# An antibody against a Hanseniaspora glutaredoxin domain

The binder, an antibody Fv, covers a patch of helices and loops on a glutaredoxin domain-containing protein from Hanseniaspora. This surface mixes aromatic, aliphatic and charged side chains. Every structure and binding effect here is computed, not measured.

Target: MAITLEAARKEVTQILKNHKFVQLSASWCPDCVYTKNIFQKHGVYDKFYFFEIGNYNRGTKDFDNYYLAFQEAAKKKNLPLIFADGKFIGTEHTIHDWENKGTLEKEFKNLGLL

Starting binder: VH: QVQLVQSGAEVKKPGSSVKVSCKASGGTISLFGISWVRQAPGQGLEWMGSIMTFIDLINYAQKFQGRVTITADESTSTAYMELSSLRSEDTAVYYCARQKFFGIDHWGQGTLVTVSS VL: DIQMTQSPSSVSASVGDRVTITCRASQGISGFLNWYQQKPGKAPKLLIYAVDDLQSGVPSRFSGSGSGTDFTLTISSLQPEDFATYYCQQSYSLPTFGQGTKVEIK

Modelled complex:
């Protein structure tokens, strides 16, 4: 039986409460692979809880309801969605911007990743 | 910023093959996907296939299955699309572009392939 | 494959007009709908992703809407640089494009 949206919301709330750093992620998503690579390069990868939404097939209620629940928490449609201390902080665009400006490690320090 | 630069125009005979290159500059193709899209003169856009180099995943549109081969060389940051058994209706501009979760951005300049006898 | 059908095939409009282009998917695509603009002799440019999110640098006169199988691109006040061909594209499965809508000067 597929997860309901209400149950997905409760689970997402608990994930965001229980983990300081969270990324909604899929292994087949190029944007998610980019951010994971950056996290590995800077030694912060193992500080993240990665919710692997790719464990659910696109077009299923499980996928759709988890994705909607994370979108509500982030107020953003994207993959990945990155959270710190239960609050949405950005997407792969955010990480690209910090890398391009040369502020990546400063922002990681501000977040408590470094 | 990643830029995609494609090989030059080609004129081919029916029955032959063409291989178009797509070189990434300002980054490596190992961190994103590459899609190939073509457009015949006066026609719309037609997705041909993609490669997600980071997990070695290649997908082809059903129409081109068996005739198209998409590859990548990470050491040169270059993707390739080869189309075999060319016919006159394969005359088109062939684009490579970065495949994202939502949409296809950062398009190459296009490569005109003309198939004529 | 998911078929994308655009309507109309072409639009003749004046600067300042509101232009609406529709796109229908052959099945539900869960909001995996993108819009592209293409000018003659140029590569396509991503305008809108995920139904209604503007790509960076795209003017706010462009907007997207829709759900399920029916989607709309709207240009609220047509500008001279907006005369182009517009394509919708689903990315729920292997990508497919609509056949295009040409916006021409009246």
């Amino acid at each position: 039986m597929a997860i309901t949206l209400e149950a997905a919301r409760k689970e997402v709330t608990q994930i965001l409460k229980n983990h300081k750093f969270v990324q909604l992620s899929a292994s087949w998503c190029p944007d998610c692979v980019y951010t994971k690579n950056i996290f590995q390069k800077h030694g912060v990868y193992d500080k993240f809880y990665f919710f692997e939404i790719g464990n659910y097939n696109r077009g299923t209620k499980d996928f759709d309801n988890y994705y909607l629940a994370f979108q509500e928490a982030a107020k953003k449609k994207n993959l990945p969605l990155i959270f710190a201390d239960g609050k949405f902080i950005g997407t792969e665009h955010t990480i690209h911007d910090w890398e391009n400006k040369g502020t990546l490690e400063k922002e990681f320090k501000n977040l408590g990743l470094l | 910023q990643v830029q995609l630069v494609q090989s030059g125009a080609e004129v081919k005979k029916p029955g032959s093959s063409v291989k178009v290159s797509c070189k990434a500059s300002g980054g490596t193709i190992s961190l994103f996907g590459i899609s190939w899209v073509r457009q015949a003169p006066g026609q719309g856009l037609e997705w041909m296939g993609s490669i997600m180099t980071f997990i070695d995943l290649i997908n082809y549109a059903q129409k081109f299955q068996g005739r198209v081969t998409i590859t990548a060389d990470e050491s040169t940051s270059t993707a390739y699309m080869e189309l075999s058994s060319l016919r006159s209706e394969d005359t088109a501009v062939y684009y490579c572009a970065r495949q994202k979760f939502f949409g296809i951005d950062h398009w190459g300049q296009g490569t005109l392939v003309t198939v004529s006898s | 494959d998911i078929q994308m059908t655009q309507s109309p095939s072409s639009v003749s409009a004046s600067v300042g007009d509101r232009v609406t282009i529709t796109c229908r998917a052959s099945q539900g695509i869960s909001g995996f709908l993108n819009w592209y603009q293409q000018k003659p002799g140029k590569a396509p440019k991503l305008l809108i992703y995920a139904v209604d999110d503007l790509q960076s640098g795209v003017p706010s006169r462009f907007s997207g809407s829709g759900s399920g199988t029916d989607f709309t691109l709207t240009i609220s006040s047509l500008q001279p640089e907006d005369f182009a061909t517009y394509y919708c594209q689903q990315s729920y499965s292997l990508p497919t494009f609509g056949q295009g809508t040409k916006v021409e000067i009246k």

H: and L: mark the binder's heavy and light chains, each numbered sequentially; unprefixed residues are the target's. Each mutant is made from, and compared with, the incumbent, the best design so far.

## The heavy loops and the light-chain rim

Q: True or false: F to Y at position H:32, M to I at H:52 and S to N at L:30 weaken predicted binding.

A: False; it becomes far stronger, and all three swaps carry forward. In CDR-L1, L:N30 packs and hydrogen-bonds with D64, which serine only grazed. Position H:52, in CDR-H2, trades P30 for W28, while H:32 still just brushes P30. H:L31 shifts from N37 to V33 and Y34, and H:F101 gains R58 but loses C29 and a backbone hydrogen bond to D31. No single swap can be credited.

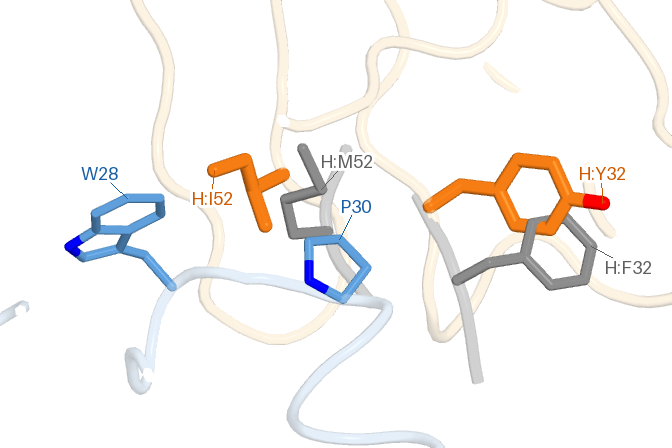
M to I at H:52 and F to Y at H:32 near W28 and P30, with old side chains gray, new ones orange and target residues blue. Each close-up shows one of several predicted models, with close polar atoms joined by dashes; the text follows the consensus of the predictions, so the two can differ.

Q: Should G to L at position H:33, F to L at H:101 and V to R at L:51 be considered a downgrade?

A: Yes, a predicted downgrade. In CDR-H3, H:F101 packs against W28, R58, F63, Y67, N78 and L79, whereas the smaller leucine keeps only Y67 and L79. L:R51 brings positive charge near K77, which may also hurt. H:33 still hardly meets P30.

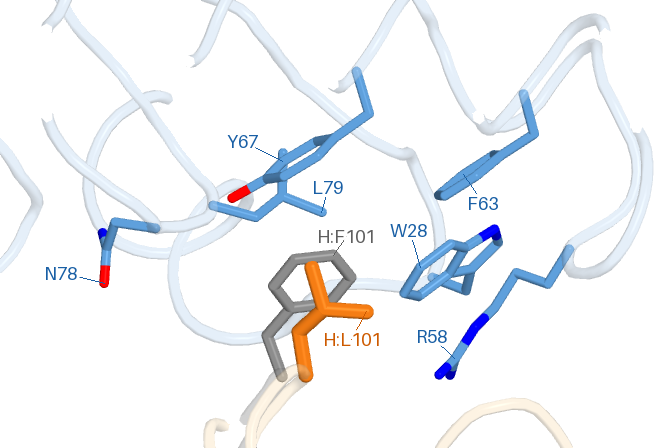
F to L at H:101 among W28, R58, F63, Y67 and L79.

Q: Do Y to M at position H:32 and S to K at L:93 bring a gain in affinity?

A: Yes, predicted affinity improves, and both swaps join the incumbent. The contacts do not explain it: H:32 only skims P30 either way, and L:93 has no steady partner.

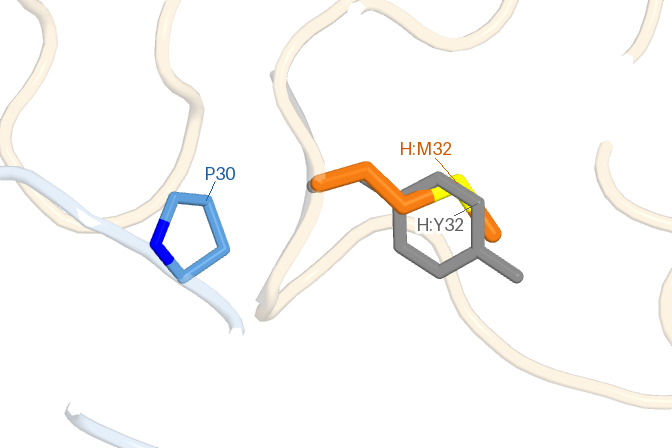
Y to M at H:32 beside P30.

Q: Are F to L at position H:101 and N to S at L:30 likely to make the binder stickier?

A: No, it is predicted to be less sticky. Leucine loses W28, F63 and Y67, suggesting that this aromatic pocket favors a ring. L:S30 keeps the hydrogen bond to D64 but not the packing.

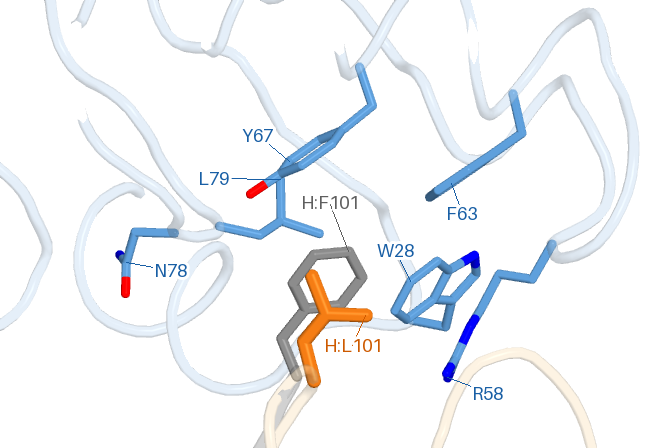
F to L at H:101 facing W28, F63, Y67 and L79.

## Around D64, K77 and V33

Q: Is the mutant with F to Y at position H:102, D to T at L:53 and Y to G at L:92 an improvement?

A: No, a predicted step backward. H:Y102 keeps its packing on Y67 and K77 and adds a hydrogen bond to Y67. However, L:T53 gives up a salt bridge to K77, and glycine erases the packing and hydrogen bonds that L:Y92, in CDR-L3, makes with D64 and the G59 backbone. These losses probably outweigh the new bond.

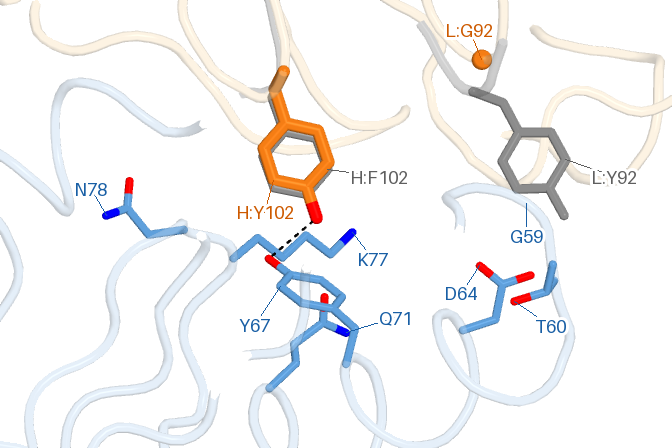
F to Y at H:102 and Y to G at L:92, with G59, D64, Y67 and K77.

Q: Is the mutant with L to F at position H:31 and Y to G at L:92 predicted to be the better binder?

A: No, it is predicted to be far worse. Glycine again abandons G59 and D64. In CDR-H1, H:F31 keeps V33 but exchanges Y34 for N37, and H:F54 comes away from W28, P30 and V33. Both ends of the interface may suffer.

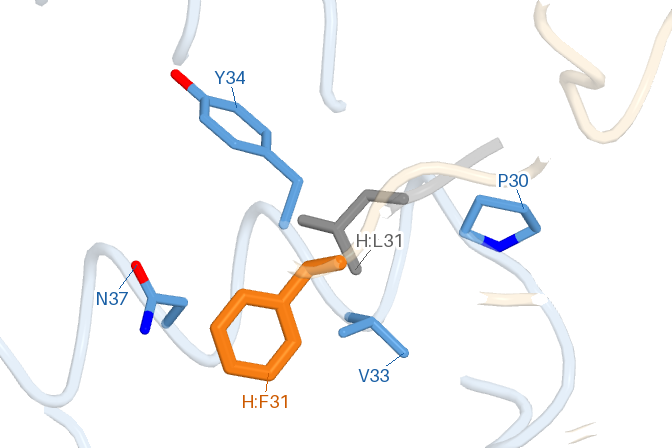
L to F at H:31 near V33, Y34 and N37.

Q: True or false: F to Q at position H:54 and F to L at H:102 weaken predicted binding.

A: False; it barely shifts, and the incumbent stays. H:Q54 keeps V33 but loses W28 and P30, H:L102 only grazes Y67 and K77, and H:F101 loses R58 and F63. New packing by H:I55 on V33 and H:L57 on W28 may compensate.

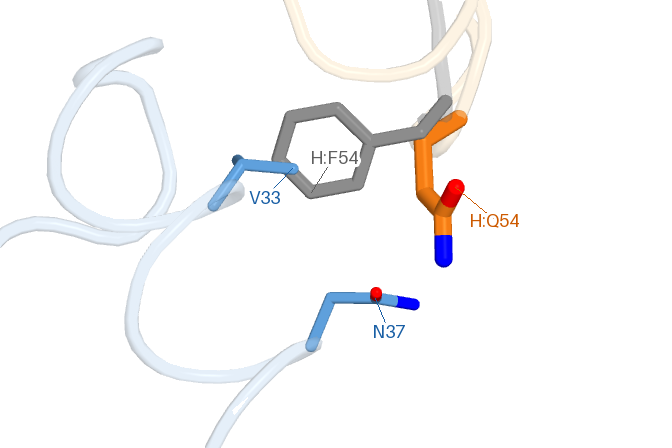
F to Q at H:54 near V33 and N37, with the old binder laid onto the new pose.

Q: Would F to L at position H:101 with D to E at L:52 count as a downgrade?

A: Yes, a large predicted downgrade. In CDR-L2, glutamate preserves aspartate's salt bridge to K77, while H:L101 retains only L79. The underfilled pocket is the likelier cause, though the longer acid may contribute.

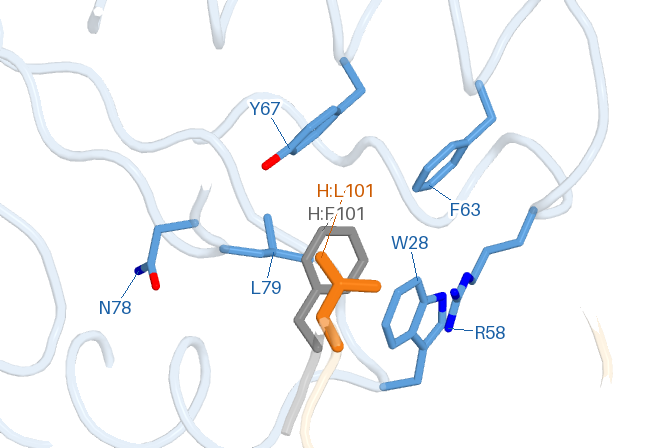
F to L at H:101 with W28, R58, F63, Y67 and L79.

Q: Do N to S at position L:30 and Y to K at L:92 raise affinity?

A: No, they reduce predicted affinity. L:K92 forms a salt bridge with D64, but tyrosine's packing and hydrogen bonds disappear, and L:S30 scarcely reaches D64. Opposite charge apparently cannot replace that close fit.

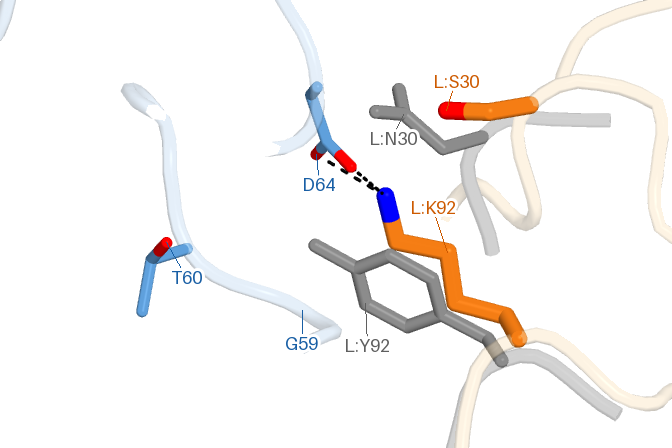
Y to K at L:92 and N to S at L:30 near G59, T60 and D64.

## The aromatic pocket and its neighbors

Q: Are L to H at position H:31, F to L at H:101 and D to N at L:52 likely to make the binder stickier?

A: No, it is predicted to be far less sticky. No reliable pose emerges, so the new contacts are unknown. The swaps put a polar residue in place of the leucine on V33 and Y34, remove the pocket's ring and neutralize a partner of K77; any could matter.

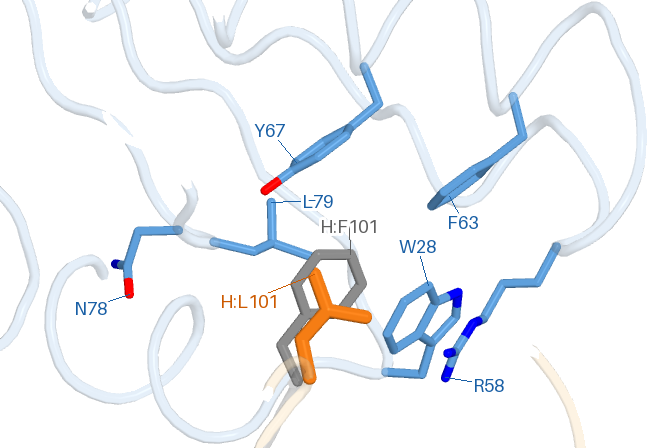
F to L at H:101 beside W28, F63, Y67 and L79.

Q: Do F to R at position H:101 and Y to N at L:49 improve on the incumbent?

A: No, they are a long step backward in predicted binding, and the pose is uncertain. Framework residue L:Y49 only brushed K76 and K77, so suspicion falls on placing a positive charge in a largely nonpolar pocket bordered by R58.

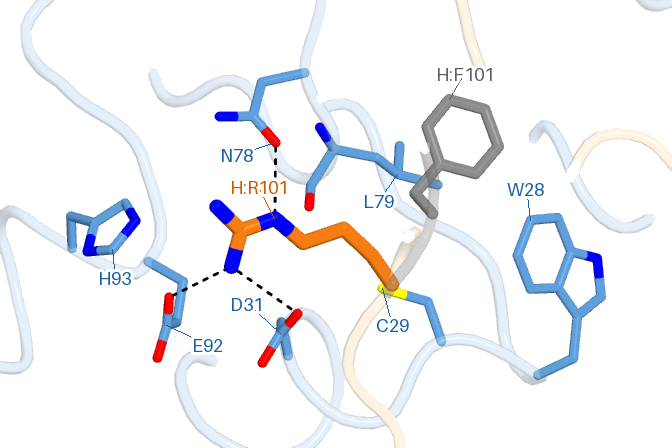
F to R at H:101 with W28, D31, L79 and E92.

Q: Is the mutant with F to L at position H:54 and D to Q at L:52 predicted to bind better?

A: No, far worse is the prediction. H:L54 keeps only V33, and neutral L:Q52 loses the K77 salt bridge. Glutamine at H:54 shed the same contacts in a mutant that held level, which points toward the lost charge without proving it.

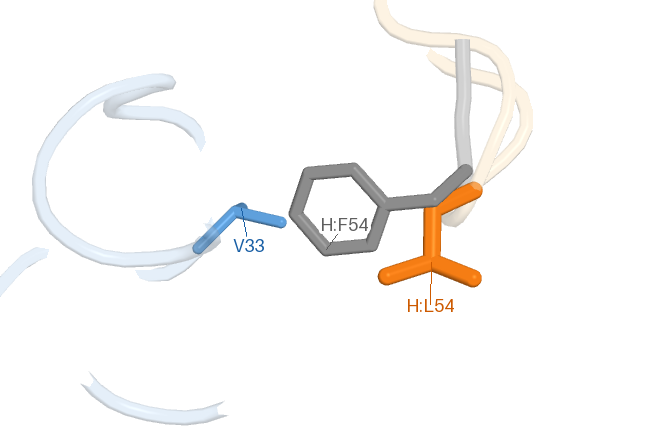
F to L at H:54 beside V33, with the old binder laid onto the new pose.

Q: True or false: I to M at position H:52 and K to Y at H:100 weaken predicted binding.

A: True, it becomes weaker. H:K100 forms salt bridges with D31 and E92, whereas uncharged tyrosine merely skims D31. H:52 has little contact either way, so the lost charge pairing is the likelier reason.

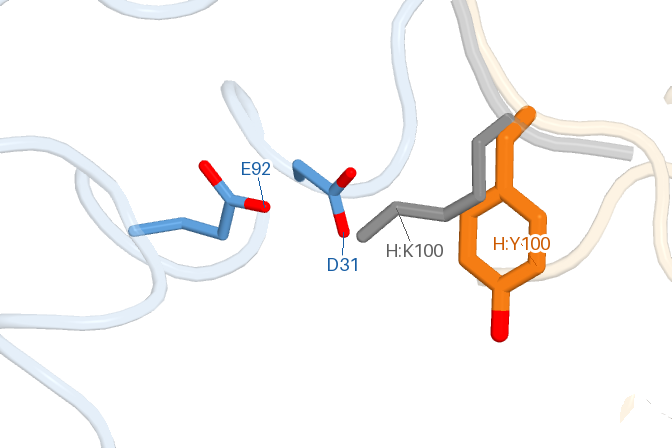
K to Y at H:100 facing D31 and E92.

## The P30 edge and the CDR3 loops

Q: Should L to F at position H:31, G to E at H:33 and F to L at L:32 be considered a downgrade?

A: Yes, a predicted downgrade. H:F31 adds N37 and H:F102 gains N78, but H:F54 loses W28. H:33 and L:32 remain on the fringes of P30 and R58, respectively. The contacts offer no clear cause.

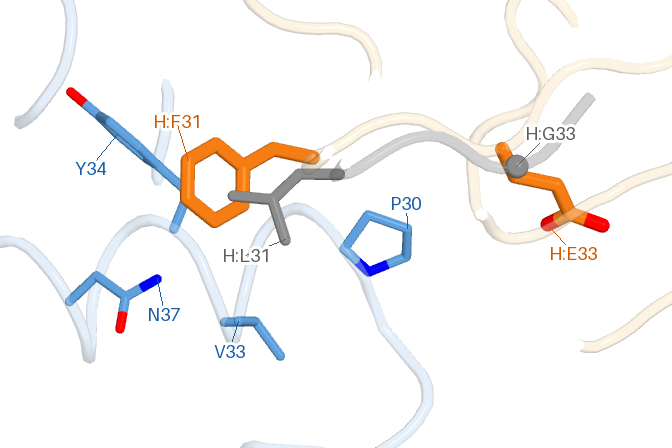
L to F at H:31 and G to E at H:33 near P30, V33, Y34 and N37.

Q: Is F to Y at position H:101 with Y to G at L:92 a gain-of-affinity pairing?

A: No, predicted affinity falls sharply, with no dependable pose. Glycine removes the side chain that held G59 and D64, as in other setbacks, so the pocket's tolerance for an added hydroxyl remains unknown.

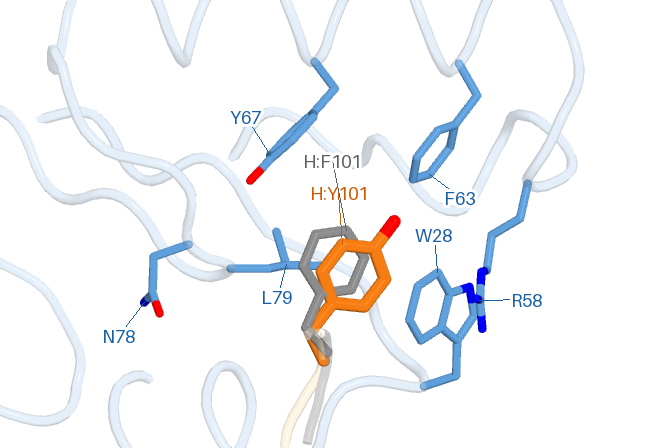
F to Y at H:101 among W28, R58, F63, Y67 and L79.

Q: Are G to F at position H:33 and F to L at H:102 likely to make the binder stickier?

A: Yes, it is predicted to be stickier, and both swaps carry forward. H:F33 packs on P30, which glycine hardly touched; aromatic rings often sit well against proline. H:L102 keeps K77 and releases Y67, which L:F32 picks up, while H:L31 loses Y34. The new ring plausibly helps, though neither swap is tried alone.

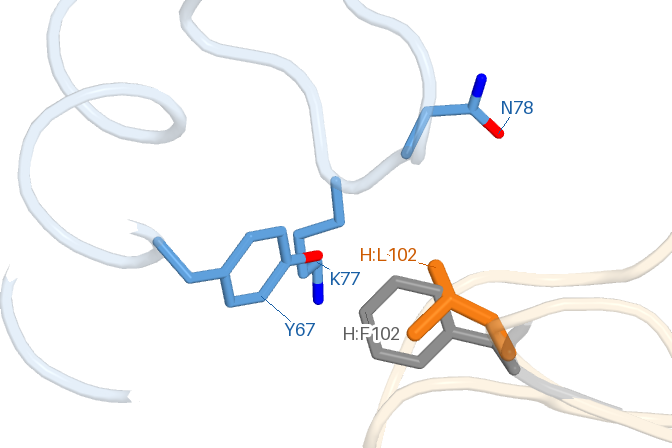
F to L at H:102 beside Y67, K77 and N78.

Q: Is the mutant with L to F at position H:31, F to R at H:33 and F to W at H:101 an improvement?

A: No, a predicted step backward. H:W101 keeps the pocket contacts and adds a hydrogen bond to Y67, and H:F31 adds N37, but H:R33 loses the packing on P30. That loss may be responsible, although phenylalanine at H:31 also appears only in setbacks.

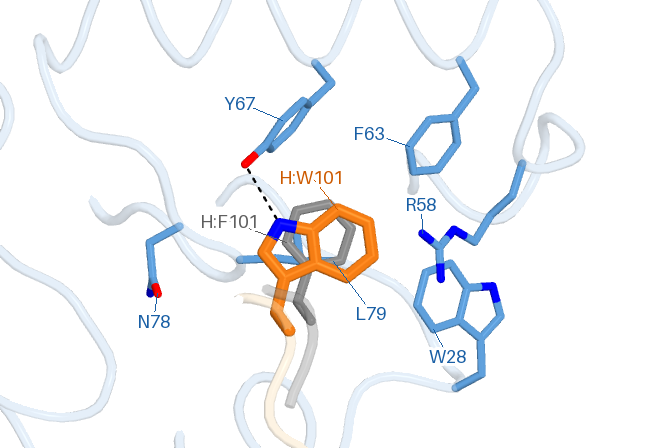
F to W at H:101 with W28, R58, F63, Y67 and L79.

Q: Is the mutant with D to R at position L:53, S to G at L:91 and Y to G at L:92 predicted to be the better binder?

A: No, it is predicted to be far worse, and its pose is unresolved. A partner of K77 turns positive, and the tyrosine on G59 and D64 vanishes. Adjacent glycines may also loosen the loop where L:S91 makes a backbone hydrogen bond to R58.

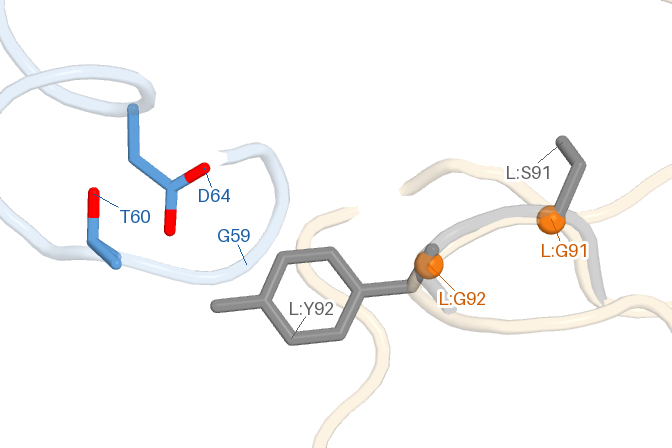
Y to G at L:92 and S to G at L:91 near G59, T60 and D64, with the mutant laid onto the earlier design's pose.

## What the target wants

The best design overall carries H:M32, H:F33, H:I52, H:L102, L:N30 and L:K93. It is predicted to bind far better than the start, with a confidently modelled interface.

Final binder: VH: QVQLVQSGAEVKKPGSSVKVSCKASGGTISLMFISWVRQAPGQGLEWMGSIITFIDLINYAQKFQGRVTITADESTSTAYMELSSLRSEDTAVYYCARQKFLGIDHWGQGTLVTVSS VL: DIQMTQSPSSVSASVGDRVTITCRASQGINGFLNWYQQKPGKAPKLLIYAVDDLQSGVPSRFSGSGSGTDFTLTISSLQPEDFATYYCQQSYKLPTFGQGTKVEIK

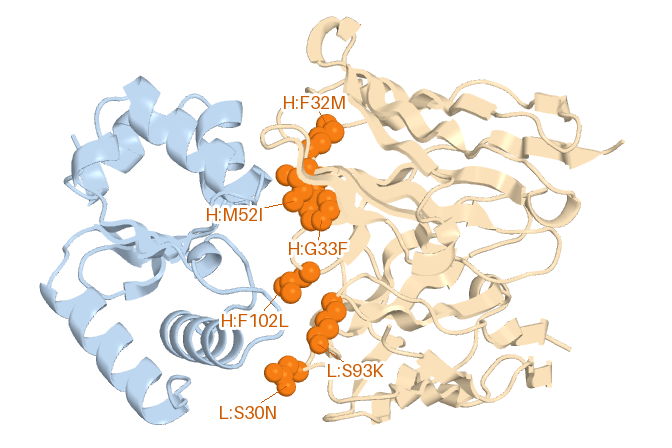
The final complex, with the target pale blue, the binder pale orange and side chains that differ from the start as orange spheres.

Since swaps always come in groups, each preference is an inference. The predictions favor phenylalanine at H:101 in the pocket around W28, F63, Y67 and L79, with tryptophan and tyrosine left unsettled. They favor L:Y92 against G59 and D64, supported by L:N30, and complementary charges: H:K100 for D31 and E92, and aspartates at L:52 and L:53 for K77. Nonpolar packing completes the interface, with a ring at H:33 on P30 and leucine at H:31 on V33, while H:54 and H:102 appear more tolerant.

The predictions argue against leucine or arginine at H:101, glycine or lysine at L:92, phenylalanine at H:31, uncharged replacements for the salt-bridging residues, and positive charge beside K77.